The target is a Halobacterial output domain-containing protein from Halobacteria.

Target sequence (residues carry no prefix): MTEDIPQPAPEPYEPGNEVRIYIADDDPDSQHHDTRAVVVDRFKDSLGEETGRTLDAYSYRLKDASTNELLHVQFRHPDLAPFEDE

Starting antibody Fv (heavy chain H: and light chain L:, each numbered sequentially): VH: QVELVQSGAEVKKPGESLKISCKGSGYTFKYYGTGWVRQAPGKGLEWMGIILPEYDITRYSPSFQGQVTISADKSISTAYLQWSSLKASDTAMYYCATAPKGTTYFEYWGQGTLVTVSS VL: DIALTQPASVSGSPGQSITISCTGTSSDVRGYDSVSWYQQHPGKAPKLMIYDVSIRASGVSNRFSGSKSGNTASLTISGLQAEDEADYYCSSSLNFFSPLVFGGGTKLTVL

A model of the two together, with the target as the first chain:
Amino acid sequence: MTEDIPQPAPEPYEPGNEVRIYIADDDPDSQHHDTRAVVVDRFKDSLGEETGRTLDAYSYRLKDASTNELLHVQFRHPDLAPFEDE
Amino acid sequence: QVELVQSGAEVKKPGESLKISCKGSGYTFKYYGTGWVRQAPGKGLEWMGIILPEYDITRYSPSFQGQVTISADKSISTAYLQWSSLKASDTAMYYCATAPKGTTYFEYWGQGTLVTVSS
Amino acid sequence: DIALTQPASVSGSPGQSITISCTGTSSDVRGYDSVSWYQQHPGKAPKLMIYDVSIRASGVSNRFSGSKSGNTASLTISGLQAEDEADYYCSSSLNFFSPLVFGGGTKLTVL
Repeated sequence: MTEDIPQPAPEPYEPGNEVRIYIADDDPDSQHHDTRAVVVDRFKDSLGEETGRTLDAYSYRLKDASTNELLHVQFRHPDLAPFEDE
Repeated sequence: QVELVQSGAEVKKPGESLKISCKGSGYTFKYYGTGWVRQAPGKGLEWMGIILPEYDITRYSPSFQGQVTISADKSISTAYLQWSSLKASDTAMYYCATAPKGTTYFEYWGQGTLVTVSS
Repeated sequence: DIALTQPASVSGSPGQSITISCTGTSSDVRGYDSVSWYQQHPGKAPKLMIYDVSIRASGVSNRFSGSKSGNTASLTISGLQAEDEADYYCSSSLNFFSPLVFGGGTKLTVL
């Protein structure tokens, strides 16, 4: 039995998609770790070209799914996993 | 407590090289962008560029691309701004500032480094 | 590409409210949702006052407020005090990796 680490989606998220924030304990935004959120906006820049990972180009404005309040921090694609409610 | 401490004022002649520093403390350096902002005497603020230690990537304003080098040493939480050949027009105050991960604003600023370039 | 226009100067008397405008020329809506404001006293580093249009930075007086309408952001200072005399800059960026743009700055004089 293994504890699966949530993985980012293989394609960019779209507005309305539900995601889970999965970030390290020493991240200054770690208070948002494991938060269920909804994508409000998607942005693209050239970071993916610089890192060689295409999905790094995407960042997202999110709202907390339970409070419906916008988060003041945007998150990059690798920080997010699809939310699966079991 | 977050703090940015910049190296001291410099008086230089045209053609000389210079490297100024910005040491951060009170935060995890790799998660913050460190940007450089120029302010010529009596003028406004100009964004020069930013280093993103998390990705080991540096971005420049088009106006400063090729004119300066921005770098960092993560082991001592220090960012640098460097010229290979100063011009009189480089006379200005230079600030470093931090942008928290995932933000579009400079939250904390260094005290500034005055660079004077004259014959 | 975002260009931000501010009036060169504004003035007010102690106790009044004043507003400093910051008008963008870009059609990029994201830029208008992430406007920040900085205060700079002579000889000092800029200080973040407002981010994300209307959110006060830690330790900033509630006399400072931010808003936007269309492509114009506004910084309002109520109960004007002599210490508010400074230069004020708006700024915006598409995200933290993109170039940051500053407005030209507004000199506030308290008479």

All structures and binding changes are computed rather than measured, reflecting how a predictive model rates each variant's interface.

## Candidate 1

H:Lys101Leu, in CDR-H3, is predicted to weaken binding relative to the start. A hydrocarbon side chain replaces a positive charge, but neither version can be placed reliably on the target, so contacts cannot explain the decline. The start remains the working design.

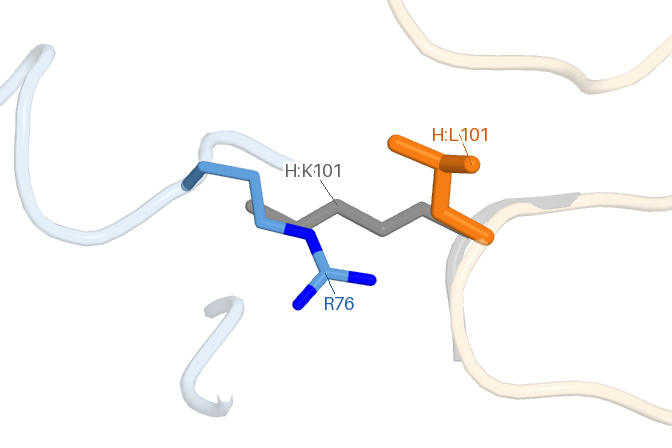
H:Lys101Leu is shown with target Arg76, the old binder laid onto the new pose, with the old side chain gray, the new one orange and the target blue. These views use one predicted model apiece and draw its polar contacts as dashes; the text counts only contacts that most of the models share.

## Candidate 2

Together, H:Tyr31Asn in CDR-H1 and L:Leu94Gly in CDR-L3 underperform in silico. Both remove surface available for packing, although the binding geometry is too uncertain to blame either. Neither is kept.

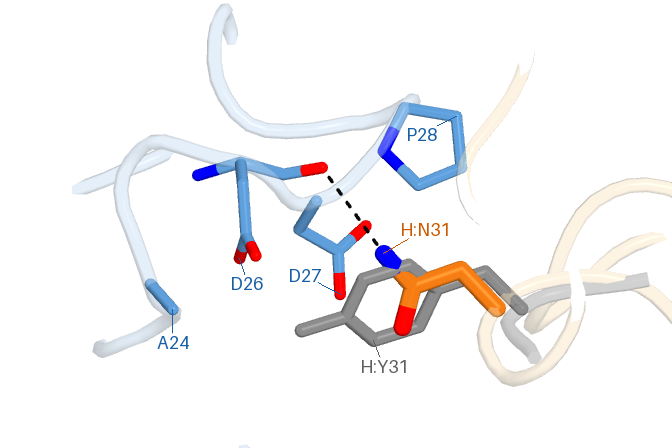
H:Tyr31Asn is shown with target Ala24, Asp26, Asp27 and Pro28.

## Candidate 3

With H:Tyr31Asn alone, the modelled interaction also gets weaker. This mutation is therefore unfavorable by itself in the starting background, though there is still no dependable pose to show why. The tyrosine stays.

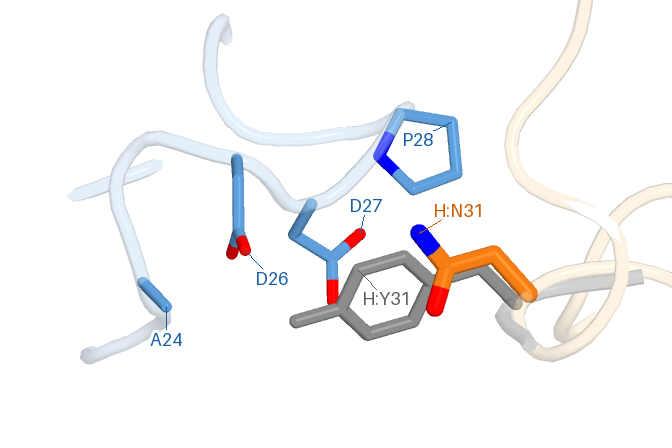
The single mutation H:Tyr31Asn appears with target Ala24, Asp26, Asp27 and Pro28.

## Candidate 4

H:Lys101Ile is expected to reduce affinity and is discarded. The pose remains unresolved, but the similar results for leucine and isoleucine suggest that lysine's charge or reach matters here.

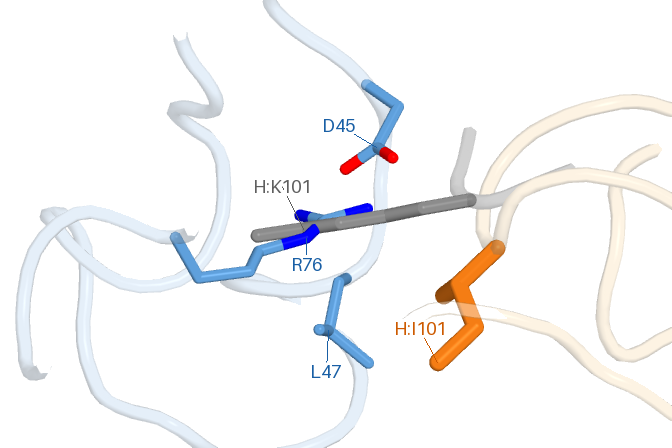
H:Lys101Ile is shown with target Asp45, Leu47 and Arg76, the old binder superimposed on the new pose.

## Candidate 5

H:Ile57Ala, in CDR-H2, is predicted to strengthen binding greatly. The antibody now adopts a well-defined pose, with H:Ala57 resting against Glu50 in a target helix. Plausibly, the branched isoleucine is too bulky for this approach, whereas a methyl group fits. This candidate becomes the working design.

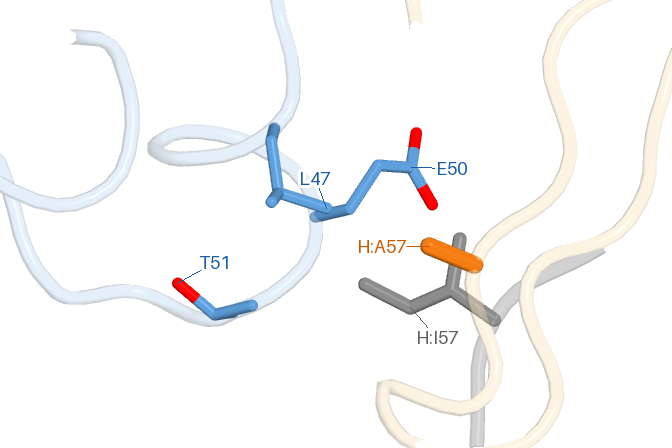
H:Ile57Ala appears with target Leu47, Glu50 and Thr51.

## Candidate 6

The CDR-H2 mutations H:Tyr55Phe and H:Thr58His leave predicted binding essentially unchanged. Either ring at H:55 lies against target Leu47 and Thr51, so the tyrosine hydroxyl appears dispensable. Threonine and histidine at H:58 both merely graze Glu50. The pair is not carried forward.

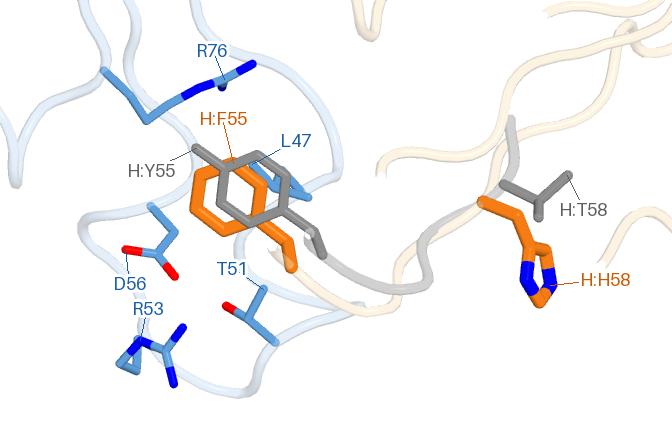
H:Tyr55Phe and H:Thr58His are drawn with target Leu47, Thr51, Arg53, Asp56 and Arg76.

## Candidate 7

A candidate combining L:Arg30Pro in CDR-L1 with L:Ser98Arg in CDR-L3 is expected to be a much weaker binder. L:Arg30 packs against target Asp41 and Phe43 and hydrogen-bonds to the Arg42 backbone. Proline, short and unable to donate a hydrogen bond, keeps no lasting contact.

L:Arg98 gains a hydrogen bond to the Lys44 backbone, where serine only brushes Asp45, while L:Phe96 loses its packing against Arg76. Removing L:Arg30 is a likely cost, though the pair does not isolate it. Both mutations are dropped.

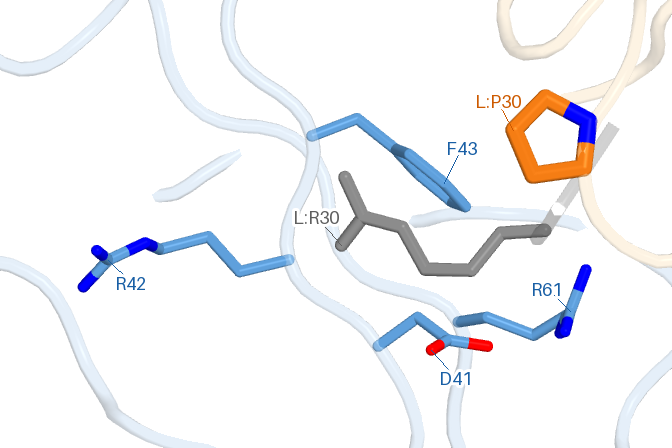
L:Arg30Pro is shown with target Asp41, Arg42, Phe43 and Arg61.

## Candidate 8

H:Gly102Glu in CDR-H3, paired with L:Ser98Thr, is predicted to weaken binding. Glutamate preserves glycine's backbone-to-backbone hydrogen bond with target Gln74, packs against Gln74 and Arg76, and forms a salt bridge with Arg76. L:Thr98, like serine, scarcely reaches Asp45.

Elsewhere the heavy chain gains contacts with Pro28 and Ser46, but packing is lost between L:Asn95 and Phe43 and between L:Phe96 and Arg76. The light-chain losses may outweigh the gains, so a new salt bridge must be judged alongside the whole interface. The working design stands.

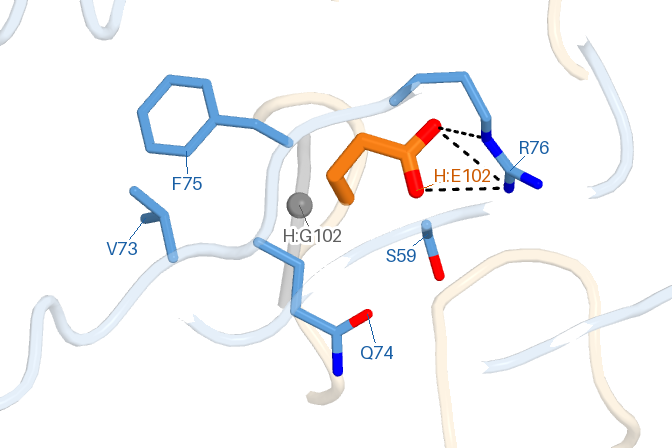
H:Gly102Glu appears with target Ser59, Val73, Gln74, Phe75 and Arg76.

## Candidate 9

H:Arg59Leu in CDR-H2 and L:Asn95Thr in CDR-L3 are together expected to enhance affinity. Threonine retains asparagine's packing against target Phe43 and its hydrogen bond to Asp45, while a hydrogen bond to Ser59 gives way to packing. H:Arg59 only skims Asp45 and Ser46, and leucine only Ser46.

Compact threonine may suit this strand surface, but L:Phe96 and L:Phe97 lose packing against Arg76 and Asp45 respectively, and the contacts do not clearly explain the gain. Both mutations enter the working design.

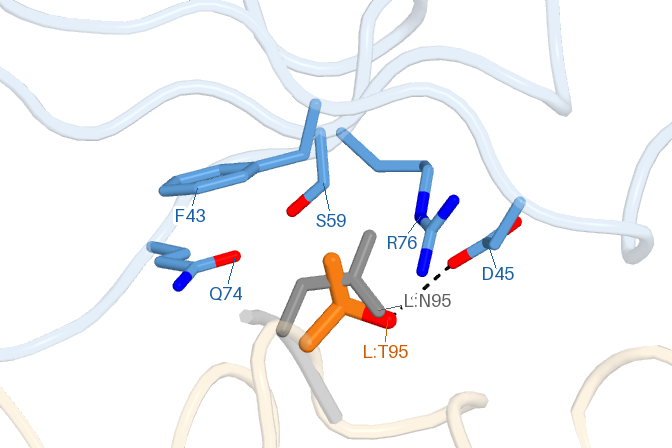
L:Asn95Thr is drawn with target Phe43, Asp45, Ser59, Gln74 and Arg76.

## Candidate 10

With H:Lys101Arg and L:Thr95Tyr, the modelled interaction gets far weaker. Arginine keeps lysine's salt bridge to target Asp27 and adds one to Asp79, but loses the packing against Asp27. Tyrosine leans on Asp45, giving up threonine's hydrogen bond there and its packing against Phe43 and Ser59.

Although L:Phe96 and L:Phe97 gain contacts, L:Arg30 loses its Asp41 packing and Arg42 hydrogen bond, and L:Asp52 its hydrogen bond to His72. The large ring may displace the light chain, though the arginine could also contribute. Neither mutation is retained.

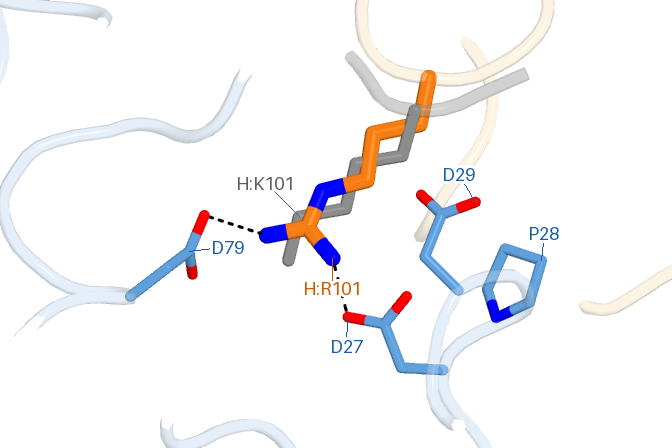
H:Lys101Arg is shown with target Asp27, Pro28, Asp29 and Asp79.

## Candidate 11

Pairing H:Tyr31Asn with H:Tyr55Leu makes little difference to expected affinity. H:Tyr31 hydrogen-bonds to target Asp26 and lies along Asp26, Asp27 and Pro28, whereas asparagine keeps only Pro28. Leucine at H:55 retains Leu47 but loses Thr51.

The contacts do not explain why these losses are tolerated. Since H:Tyr31Asn is unfavorable in the starting design, its effect may depend on background or be offset by its partner. Both tyrosines stay.

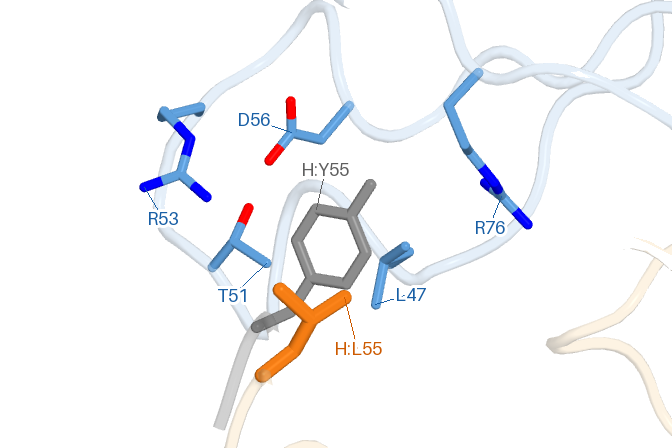
H:Tyr55Leu appears with target Leu47, Thr51, Arg53, Asp56 and Arg76.

## Candidate 12

The candidate carrying L:Ser34Phe in CDR-L1 and L:Phe96Val in CDR-L3 outperforms the working design in silico. Serine hardly reaches target Arg61, but phenylalanine packs against both Phe43 and Arg61, whose ring and flat guanidinium group are natural partners for an aromatic side chain. L:Asp33 also gains packing against Arg61, while L:Asp52 loses packing against His72.

Either residue at L:96 only grazes Arg76. The new ring at L:34 is thus the likelier source of the gain, although it is not tested alone. Both mutations are carried forward.

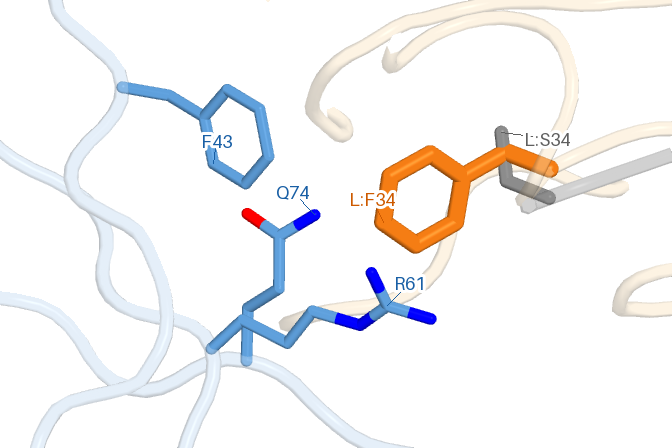
L:Ser34Phe is drawn with target Phe43, Arg61 and Gln74.

## Candidate 13

H:Gly102Val is expected to reduce affinity. Valine keeps the backbone hydrogen bond with target Gln74 and adds packing against Asp29, Val73, Gln74 and Phe75. Its neighbor H:Lys101, however, stops packing against Asp27 and Pro28 and gains a salt bridge to Asp79.

As with glutamate in candidate 8, extra contacts at H:102 come with losses elsewhere. Glycine may allow a loop shape that these side chains disturb, and it is retained.

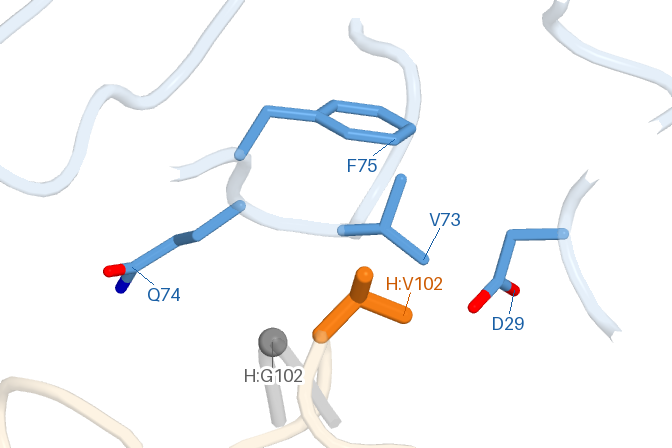
H:Gly102Val is shown with target Asp29, Val73, Gln74 and Phe75.

## Candidate 14

After L:Asp52Ser, in CDR-L2, the modelled interaction is about as strong as before. The hydrogen bond to target His72 dwindles to a glancing contact, and H:Lys101 gains a salt bridge to Asp79. The hydrogen bond seems either minor or compensated. The working design keeps aspartate.

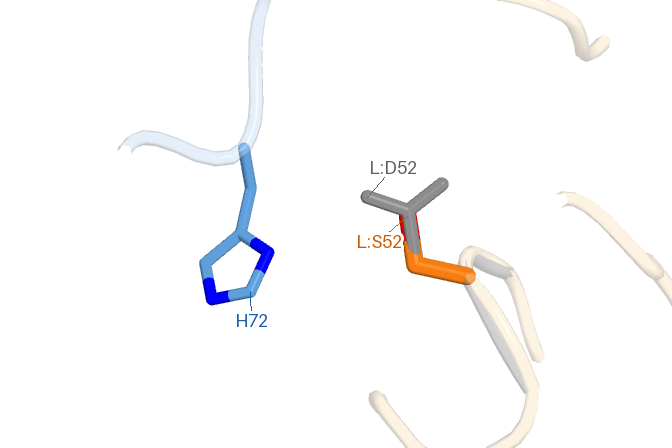
L:Asp52Ser appears with target His72.

## Candidate 15

H:Lys30Pro and H:Tyr32Arg, both in CDR-H1, are predicted to weaken binding. Lysine's faint contact with target Asp26 and tyrosine's packing against Pro28 disappear, and neither replacement engages the target consistently. H:Lys101 also loses its packing against Asp27 and Pro28.

Aromatic rings stack well on proline, so losing the tyrosine may matter, as may the backbone constraint imposed by H:Pro30. The pair is set aside.

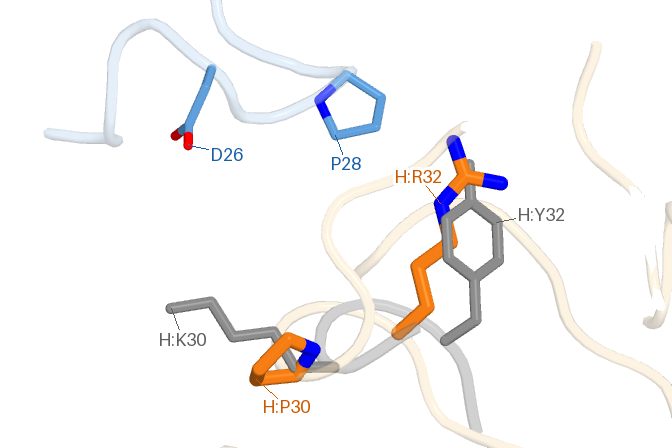
H:Tyr32Arg and H:Lys30Pro are drawn with target Asp26 and Pro28.

## Candidate 16

With L:Leu94Ile and L:Val96Ile in CDR-L3, the candidate roughly matches the working design in silico. Both isomers at L:94 pack against target Phe43 and hydrogen-bond to Gln74 through their own backbone, while L:96 stays at the fringe of Arg76. H:Tyr32 loses its Pro28 packing without evident cost. These conservative mutations appear tolerated but are not adopted.

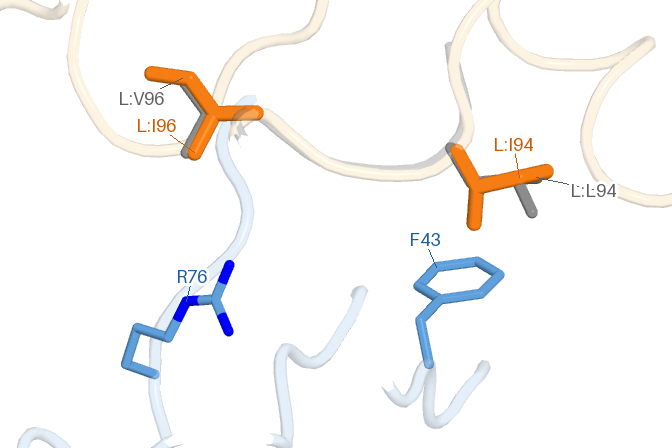
L:Leu94Ile and L:Val96Ile are shown with target Phe43 and Arg76.

## The resulting design

Candidate 12 ranks highest and is expected to be a far stronger binder than the start. It carries H:Ile57Ala, H:Arg59Leu, L:Ser34Phe, L:Asn95Thr and L:Phe96Val, and its interface is predicted with confidence.

Final sequence: VH: QVELVQSGAEVKKPGESLKISCKGSGYTFKYYGTGWVRQAPGKGLEWMGIILPEYDATLYSPSFQGQVTISADKSISTAYLQWSSLKASDTAMYYCATAPKGTTYFEYWGQGTLVTVSS VL: DIALTQPASVSGSPGQSITISCTGTSSDVRGYDFVSWYQQHPGKAPKLMIYDVSIRASGVSNRFSGSKSGNTASLTISGLQAEDEADYYCSSSLTVFSPLVFGGGTKLTVL

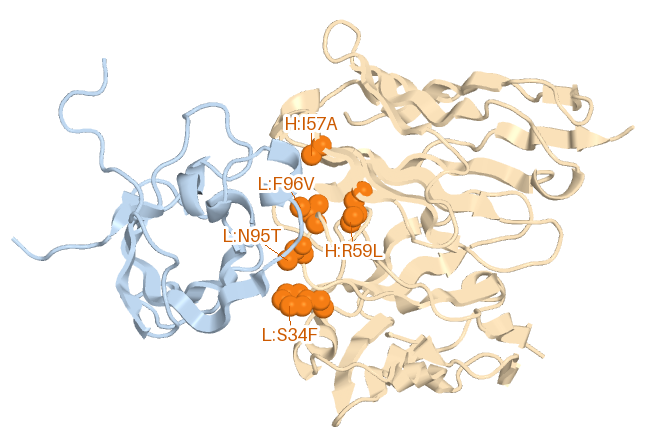
The whole complex is shown with the target pale blue, the binder pale orange and the side chains that differ from the start as orange spheres.

## What the target asks of a binder

On the target's strands, the predictions favor surrounding Phe43 with an aromatic ring at L:34, a branched aliphatic residue at L:94 and a compact residue such as threonine at L:95, which also hydrogen-bonds to Asp45. Complementary charges flank this patch, with L:Arg30 pairing with Asp41 and L:Asp33 with Arg61.

At the helical surface of Leu47, Glu50 and Thr51, the clearest preference is for a small residue at H:57, with hydrophobic packing from H:Leu52, H:Tyr55 and L:Phe97. On the target's loops, the favored arrangement has H:Tyr31 and H:Tyr32 against Pro28, H:Lys101 paired with Asp27, and H:Gly102 bonded to the Gln74 backbone.

The predictions argue against isoleucine at H:57, aliphatic replacements for H:Lys101 and added bulk at H:102. Less directly, paired mutations warn against a large ring at L:95, proline at L:30 or H:30, and arginine at H:32. Overall, they favor added contacts that leave the main packing around Phe43 and Pro28 in place.